# Tuning a nanobody against a bacterial GIY-YIG protein

The target was a bacterial protein containing a GIY-YIG domain, a compact fold common among nucleases. The site spanned a stretch of β-sheet and the neighbouring helices, a surface mixing hydrophobic side chains with lysines.

Target sequence: MKKFYFYILRCKDSTLYCGSTNNTKNRIKRHNAGHGSIYVRAHGGGEMVYFESYPTLAEAMRREVEVKKWTRQKKENLIKAFKL

Starting nanobody: QVQLVESGGGSVQAGGSLRLSCAASGNTDSLEAVGWFRQGPGKEREGVASINLILDRTYYTDSVKGRFTISQDNAKNTIYLQMNSLKPEDTAMYFCAGAEKYTGRVFLPETYDYWGRGTQVTVSS

Co-folded model of the target and the binder:
Amino acid sequence: MKKFYFYILRCKDSTLYCGSTNNTKNRIKRHNAGHGSIYVRAHGGGEMVYFESYPTLAEAMRREVEVKKWTRQKKENLIKAFKL
Amino acid sequence: QVQLVESGGGSVQAGGSLRLSCAASGNTDSLEAVGWFRQGPGKEREGVASINLILDRTYYTDSVKGRFTISQDNAKNTIYLQMNSLKPEDTAMYFCAGAEKYTGRVFLPETYDYWGRGTQVTVSS
């Protein structure tokens, strides 16, 4: 059973990056090696602080598009609730 | 389908240490969390420690904080529970459990899909 993920990275400068992937561990490695996205590289790499799993990549990407539009505070609230 | 096999249990004097291992096999990429649970004589099964495999974040019950450490070795598909400063009240059958979906309720047994058979830990005075 394949899983696809929507995720949020917190970059070293505290900025948030939203993405989607089929392999979170590989994606984190690529971001921190500077090969994942120009944005994450410019902000010094990051730590994944949130994820949601989906049965299809399209679902994960749809969530990514939705959350990207959110205010910083709404994203932070989502991350905070995830820890609980 | 995931199989979990615990090892490393045994008898130890109070103040001693043990390291439990949980070897995972099968479709291990489906797991988002692993937890350790224990059941002492005449007691209900209770959570001990849990790890979110995606975020590499660890959680502990108050009774084991500072003494126990959960960790993962992705190369070996193995989750460890390092138990230091053991006390007689730590005596229990210890179970490894795996969850395909992380829910944040890491110490509720019903949120885990796969269970090992357990390994006995006995701590004597």

Every structure here was a computer model, and every outcome a prediction rather than a measurement. Numbering runs sequentially along each chain instead of following an antibody scheme.

At the start, the nanobody's Glu32 formed a salt bridge with target Lys3, hydrogen-bonded to target Ser53 and lay against target Phe51. Binder Asn52, Ile54 and Leu55, in the CDR2 loop, also gathered around Phe51, while Tyr102 in CDR3 rested on target Phe82. A script chose the mutations, making each variant from the running best, initially this design.

## 1. Position 100 in CDR3

Mutating Glu100 to Val left the ranking essentially unchanged. Both residues hydrogen-bonded to target Lys3 through their backbone, which probably explains why the acidic side chain was dispensable. The starting design remained the running best.

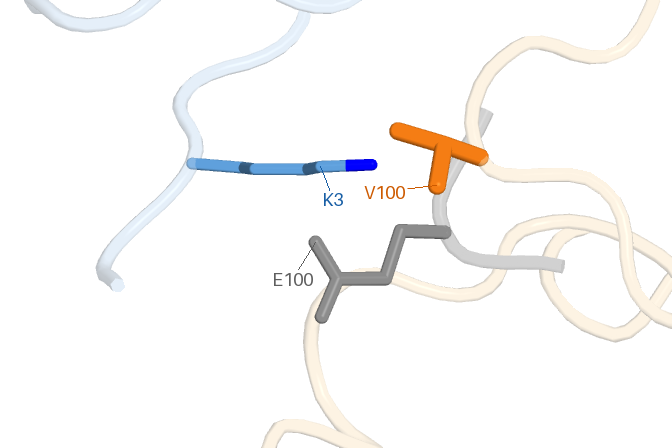
Glu100 to Val beside target Lys3, with the old side chain in gray, the new one in orange and target residues in blue. Throughout, dashed lines are the polar contacts of just the one model drawn; a bond that most other predictions lack is treated as absent in the text.

## 2. Positions 32 and 54

With Glu32 to Arg in CDR1 and Ile54 to Leu in CDR2, the variant ranked worse and was dropped. It had no reliable docking position. Arginine put a positive charge where glutamate had paired with target Lys3, so repulsion was plausible, though Ile54's packing on target Thr24 and Phe51 may also have been disturbed.

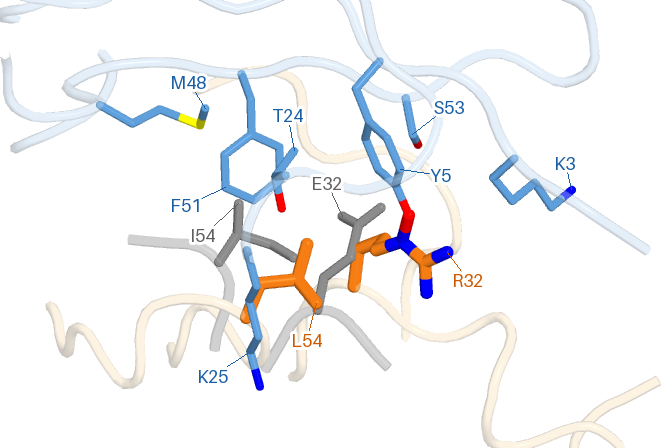
Glu32 to Arg and Ile54 to Leu, with target Lys3, Thr24, Phe51 and Ser53.

## 3. Position 52 in CDR2

The modelled interface deteriorated when the binder's Asn52 was mutated to Trp. Asparagine had sat against target Phe51, but with tryptophan the nanobody could not be placed confidently. The large indole ring may not have fitted there, and Asn52 stayed.

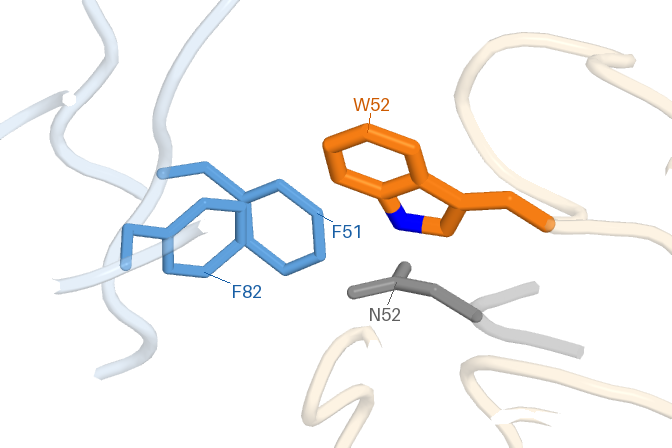
Asn52 to Trp near target Phe51 and Phe82.

## 4. Position 54 in CDR2

Ile54 to Tyr ranked worse than the running best. Isoleucine had packed against target Thr24 and Phe51, whereas the tyrosine variant's placement was uncertain. A long, rigid ring with a polar tip perhaps suited this spot less than a compact aliphatic group. It was not kept.

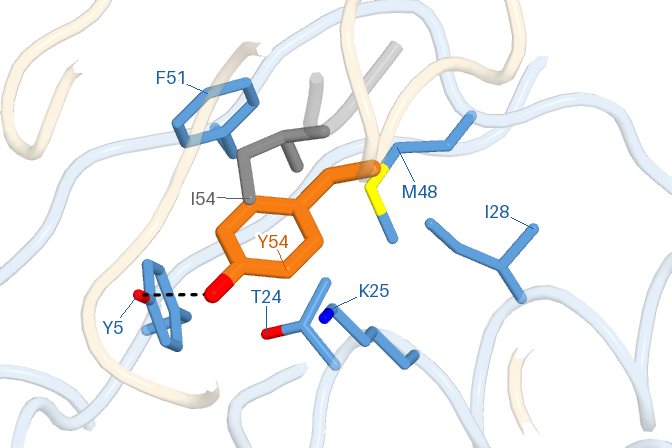
Ile54 to Tyr among target Tyr5, Thr24, Ile28 and Phe51.

## 5. Position 105 in CDR3

Arg105 to Glu made no appreciable difference to the ranking. Neither residue touched the target consistently, so even a charge reversal apparently had little to act on. The starting design stood.

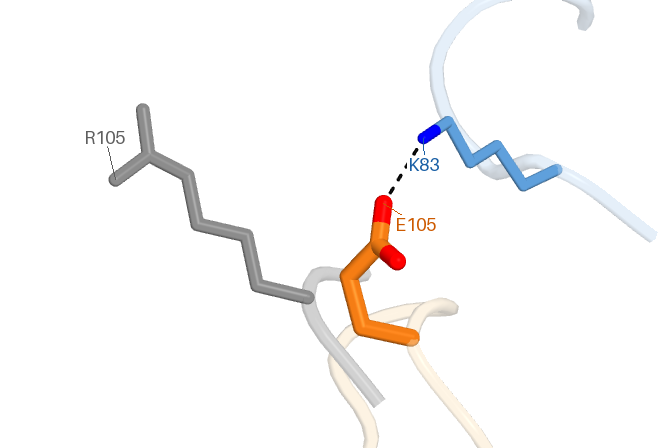
Arg105 to Glu, shown with target Lys83.

## 6. Positions 52, 55 and 57

The CDR2 combination of Asn52 to Val, Leu55 to Phe and Arg57 to Met ranked level with the running best and was not adopted. The nanobody shifted, though Val52 still met target Phe51. Phe55 kept target Met48 and Phe51 but traded Val49 and Phe82 for Tyr5, Tyr7 and Ile28. Met57 settled on Met48, where arginine had only grazed the target, and binder Glu32 slipped off Phe51. The gains and losses seemed to cancel.

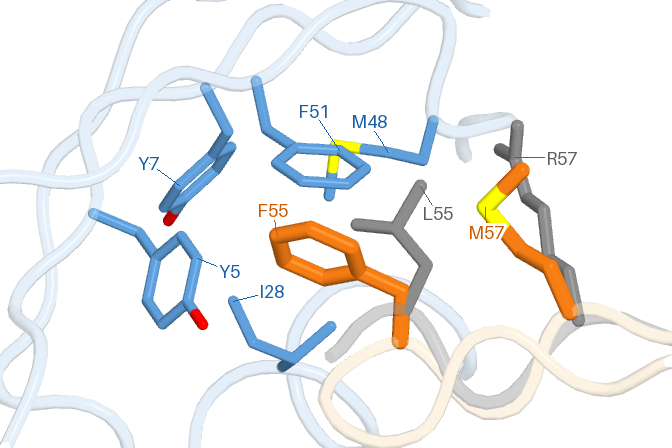
Leu55 to Phe and Arg57 to Met near target Tyr5, Tyr7, Ile28, Met48 and Phe51, with the old binder overlaid on the new pose.

## 7. Positions 34, 54 and 59

Val34 to Ala in CDR1, with Ile54 to Leu and Tyr59 to Arg in CDR2, improved the modelled interface and became the running best. Leu54 kept target Phe51 and exchanged Thr24 for Tyr5 and Lys25, perhaps because leucine branches farther from the backbone. Arg59 reached target Leu84, which tyrosine had not, while position 34 stayed out of contact. Binder Thr28 and Asp29 also gained hydrogen bonds to target Lys25.

No single mutation could be credited, but leucine's presence here made Arg32 the likelier problem in variant 2.

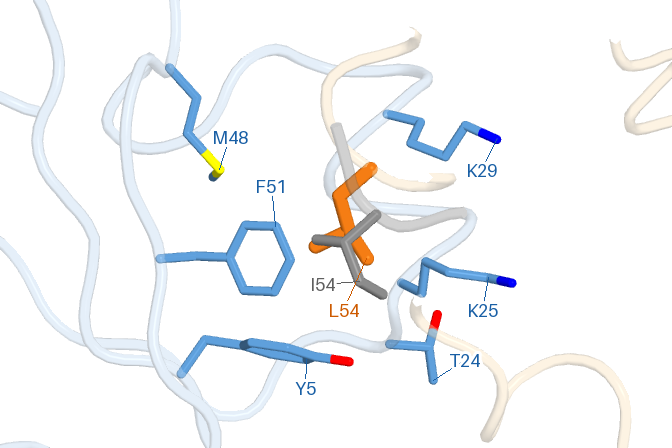
Ile54 to Leu among target Tyr5, Thr24, Lys25 and Phe51.

## 8. Positions 33 and 57

Pairing Ala33 to Leu in CDR1 with Arg57 to Asn in CDR2 gave a variant that ranked better, and both were carried forward. Neither new residue held a lasting contact with the target, and Arg57's packing on target Leu84 disappeared. Framework Asn74 came to lie against target Lys29, but the contacts did not clearly explain the gain.

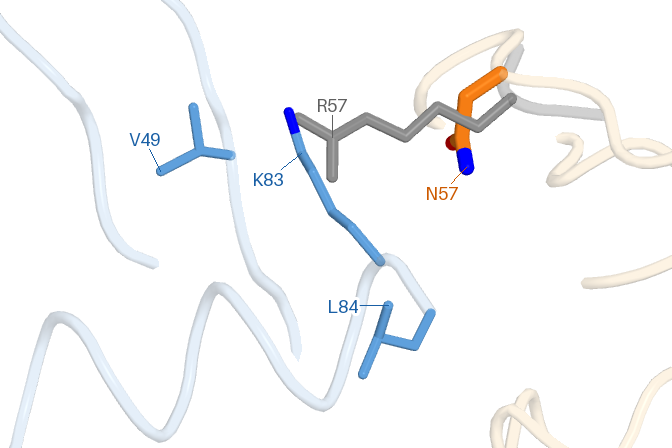
Arg57 to Asn near target Val49, Lys83 and Leu84.

## 9. Position 104 in CDR3

The modelled interface improved with Gly104 to Pro, making this the running best. Glycine had merely brushed target Leu84, whereas proline packed against it. Proline offers a small nonpolar surface and restricts the backbone, so it may have both filled a gap and steadied the loop. Farther away, binder Leu54 reached target Ile28, and binder Asn74 hydrogen-bonded to target Asn26.

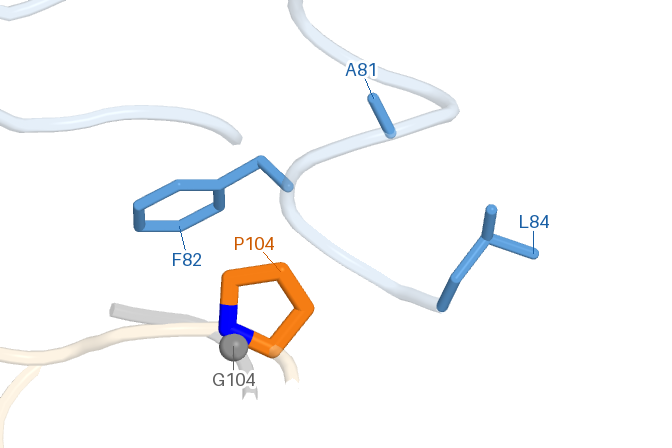
Gly104 to Pro beside target Ala81, Phe82 and Leu84.

## 10. Positions 54 and 59

Leu54 to Asp with Arg59 to Trp, both in CDR2, ranked far worse and was discarded. No dependable binding geometry emerged. Leu54 had nestled among target Tyr5, Lys25, Ile28 and Phe51, a largely nonpolar setting where a carboxylate would be costly to bury. Arg59 had hydrogen-bonded to the backbone of target Leu84, which tryptophan might not reproduce. Either change could have been responsible.

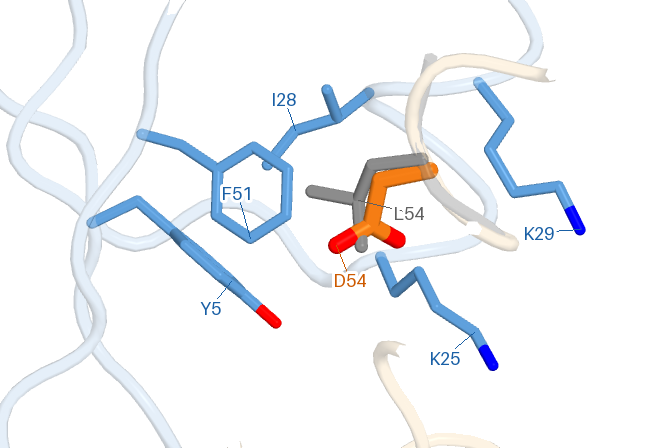
Leu54 to Asp among target Tyr5, Lys25, Ile28 and Phe51, with the variant overlaid on the earlier design's pose.

## 11. Position 53 in CDR2

Mutating the binder's Leu53 to Phe made the modelled interface deteriorate sharply. Its backbone hydrogen bond to target Lys29 survived, and Pro104 gained target Phe82. However, Leu54 lost its packing on target Ile28 and its backbone bond to target Asn32, and Arg59 no longer packed on Leu84. The differently shaped side chain seemingly unsettled the surrounding loop, so leucine was retained.

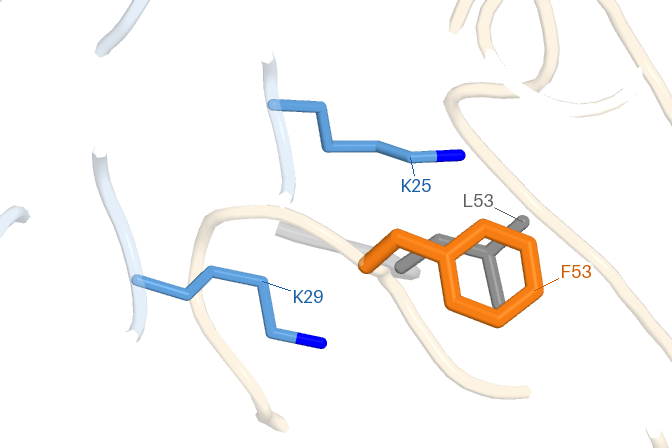
Leu53 to Phe beside target Lys25 and Lys29.

## 12. Positions 52, 53 and 104

Asn52 to Gly and Leu53 to Ile in CDR2, plus Pro104 to Gly in CDR3, ranked much worse and were set aside. The glycines gave up packing on target Phe51 and Leu84, respectively. Ile53 kept the backbone bond to target Lys29 and added contact with Lys25, but binder Asp29 and Asn74 lost their hydrogen bonds to Lys25 and Asn26. Undoing the proline probably contributed, given variant 9.

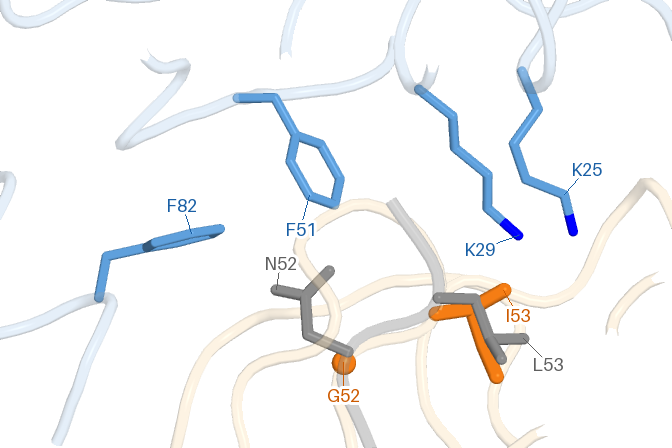
Asn52 to Gly and Leu53 to Ile near target Lys25, Lys29, Phe51 and Phe82.

## 13. Positions 29, 52 and 54

With Asp29 to Val in CDR1, and Asn52 to Ile and Leu54 to Trp in CDR2, the modelled interface deteriorated greatly. The nanobody moved. Val29 touched target Met1, abandoning aspartate's hydrogen bonds to the backbone of Lys25 and Asn26. Ile52 stayed on target Phe51, while Trp54 traded Lys25 and Ile28 for Thr24 and Met48.

Binder Thr28 and Leu31 also let go of Lys25. New contacts from CDR3 to target Phe82 and Lys83 apparently could not make up for this, and the running best held.

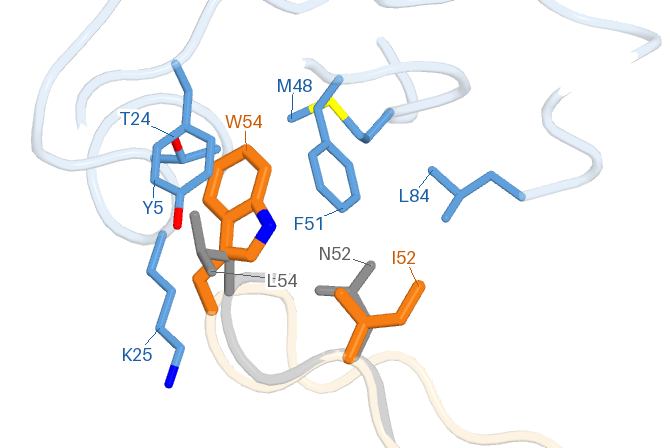
Asn52 to Ile and Leu54 to Trp near target Tyr5, Thr24, Met48 and Phe51, with the old binder overlaid on the new pose.

## 14. Positions 53, 101 and 102

A variant carrying Leu53 to Glu in CDR2, with Lys101 to Thr and Tyr102 to Ile in CDR3, ranked far worse. Its docking was unresolved, and it was dropped. Lys101 had hydrogen-bonded to the backbone of target Ser53. Tyr102 had packed on target Phe51 and Phe82 and bonded to the latter's backbone. The shorter replacements probably could not do the same, though Glu53 may also have mattered.

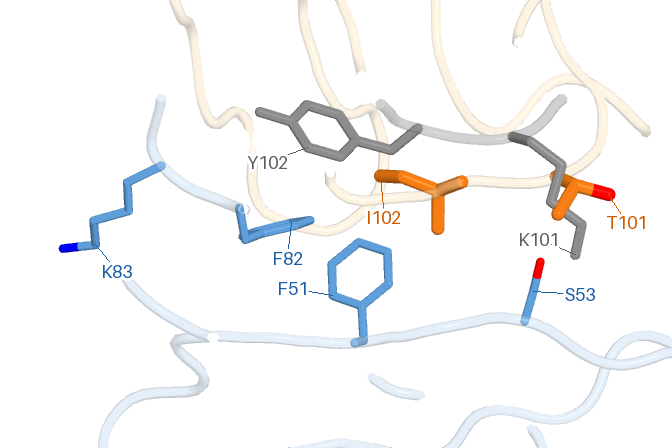
Lys101 to Thr and Tyr102 to Ile near target Phe51, Ser53 and Phe82.

## 15. Positions 54 and 101

Leu54 to Ile in CDR2 together with Lys101 to His in CDR3 ranked worse, leaving the running best in place. His101 still hydrogen-bonded to target Ser53. Ile54 kept target Tyr5, Lys25 and Phe51 but lost Ile28 and the backbone bond to Asn32, and binder Asn74 stopped packing on target Lys29. This suggested that branching mattered at position 54, although histidine's effect was not separated.

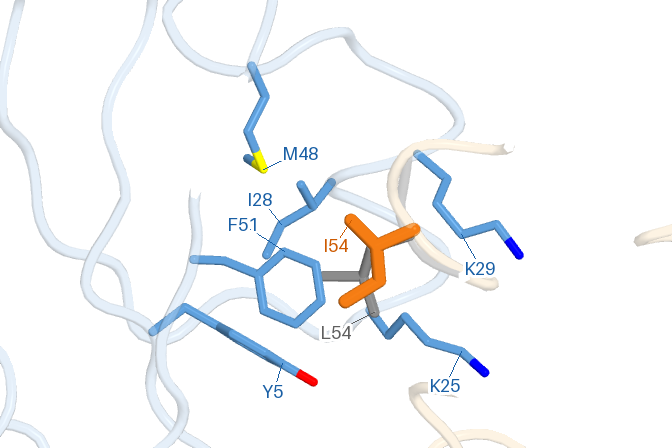
Leu54 to Ile among target Tyr5, Lys25, Ile28 and Phe51.

## 16. Positions 29, 54 and 55

The modelled interface deteriorated markedly after Asp29 to Glu in CDR1, with Leu54 to Phe and Leu55 to Ile in CDR2. Glu29 preserved aspartate's bonds and engaged target Asn26 further. Phe54 added target Met48 but lost the bond to Asn32, while Ile55 exchanged Val49 and Phe51 for Phe82. Binder Asn52 also left Phe51, and Asn74 left target Lys29. Local gains seemingly came at the expense of the wider fit, and none was kept.

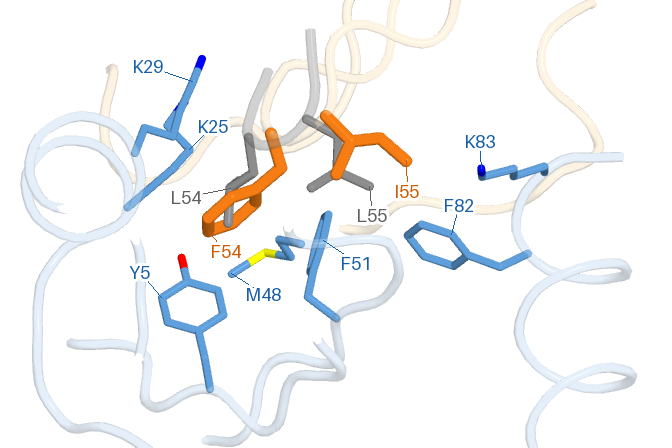
Leu54 to Phe and Leu55 to Ile near target Tyr5, Met48, Phe51 and Phe82.

## 17. Positions 59, 101 and 104

Arg59 to Tyr in CDR2, combined with Lys101 to Asn and Pro104 to Gly in CDR3, ranked much worse and was rejected. The model found no convincing arrangement. Arg59 and Pro104 had both rested on target Leu84, and Lys101 had reached target Ser53, so replacing them together plausibly loosened that side of the interface.

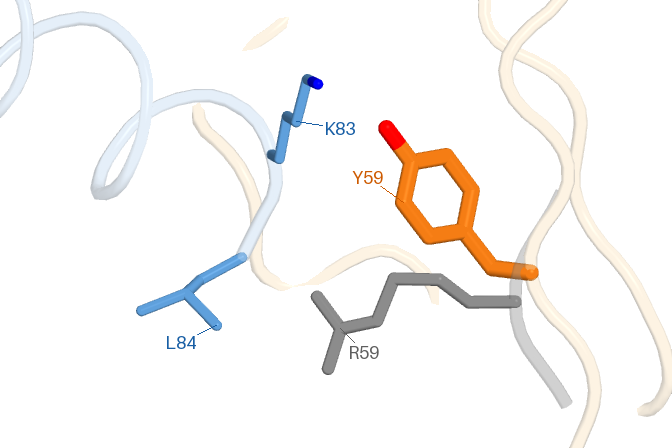
Arg59 to Tyr beside target Lys83 and Leu84.

## 18. Positions 32 and 59

Under Glu32 to Val in CDR1 and Arg59 to Val in CDR2, the modelled interface deteriorated severely. The nanobody's position became uncertain. Valine's short, nonpolar side chain could supply neither Glu32's salt bridge to target Lys3 and bond to Ser53, nor Arg59's bond to target Leu84. Both losses may have counted, and the variant was not kept.

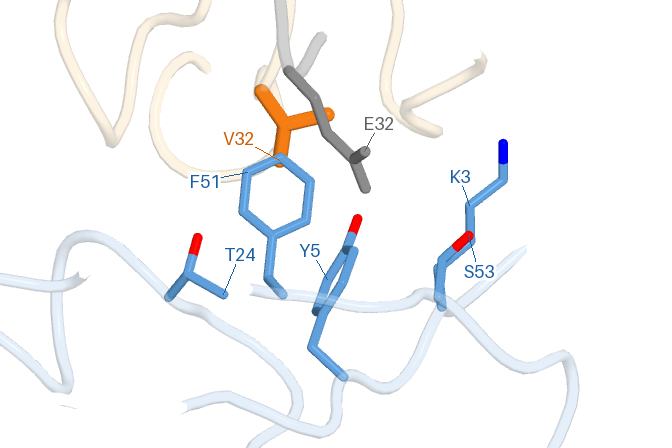
Glu32 to Val near target Lys3, Phe51 and Ser53.

## What this target wants from a binder

Variant 9 was the overall best, ranking far better than the start with a confidently predicted interface. It carried Ala33 to Leu, Val34 to Ala, Ile54 to Leu, Arg57 to Asn, Tyr59 to Arg and Gly104 to Pro.

Final nanobody: QVQLVESGGGSVQAGGSLRLSCAASGNTDSLELAGWFRQGPGKEREGVASINLLLDNTRYTDSVKGRFTISQDNAKNTIYLQMNSLKPEDTAMYFCAGAEKYTPRVFLPETYDYWGRGTQVTVSS

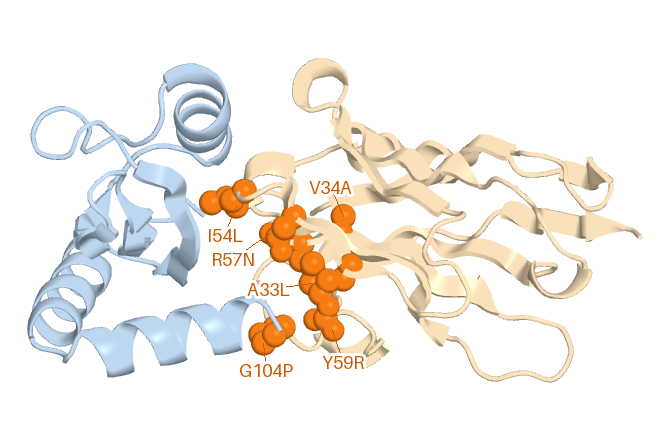
The final complex, with the target in pale blue, the binder in pale orange and side chains that differ from the start as orange spheres.

The predictions favored a snug hydrophobic centre around target Phe51. Binder Leu54 reached from there to Tyr5, Lys25 and Ile28, Leu55 covered Met48 and Val49, and the aromatic Tyr102 bridged to Phe82. A modestly sized residue at 52 and leucine at 53 supported this arrangement.

Around it, the models favored an acid at binder position 32 facing target Lys3, and hydrogen bonds from CDR1 and framework Gln72 and Asn74 to the target's Lys25, Asn26 and Lys29. Long, basic Arg59 and Lys101 reached the target backbone at Leu84 and Ser53, although both were only changed alongside other positions. Proline at 104, against Leu84, was the only gain isolated to one mutation, while positions 100 and 105 tolerated the substitutions tried.

The predictions argued against tryptophan at 52, phenylalanine at 53, glycine at 104 and aromatic rings at 54. With less certainty, since those mutations came in combinations, they also disfavored a charge at 54 and loss of the acid at 32.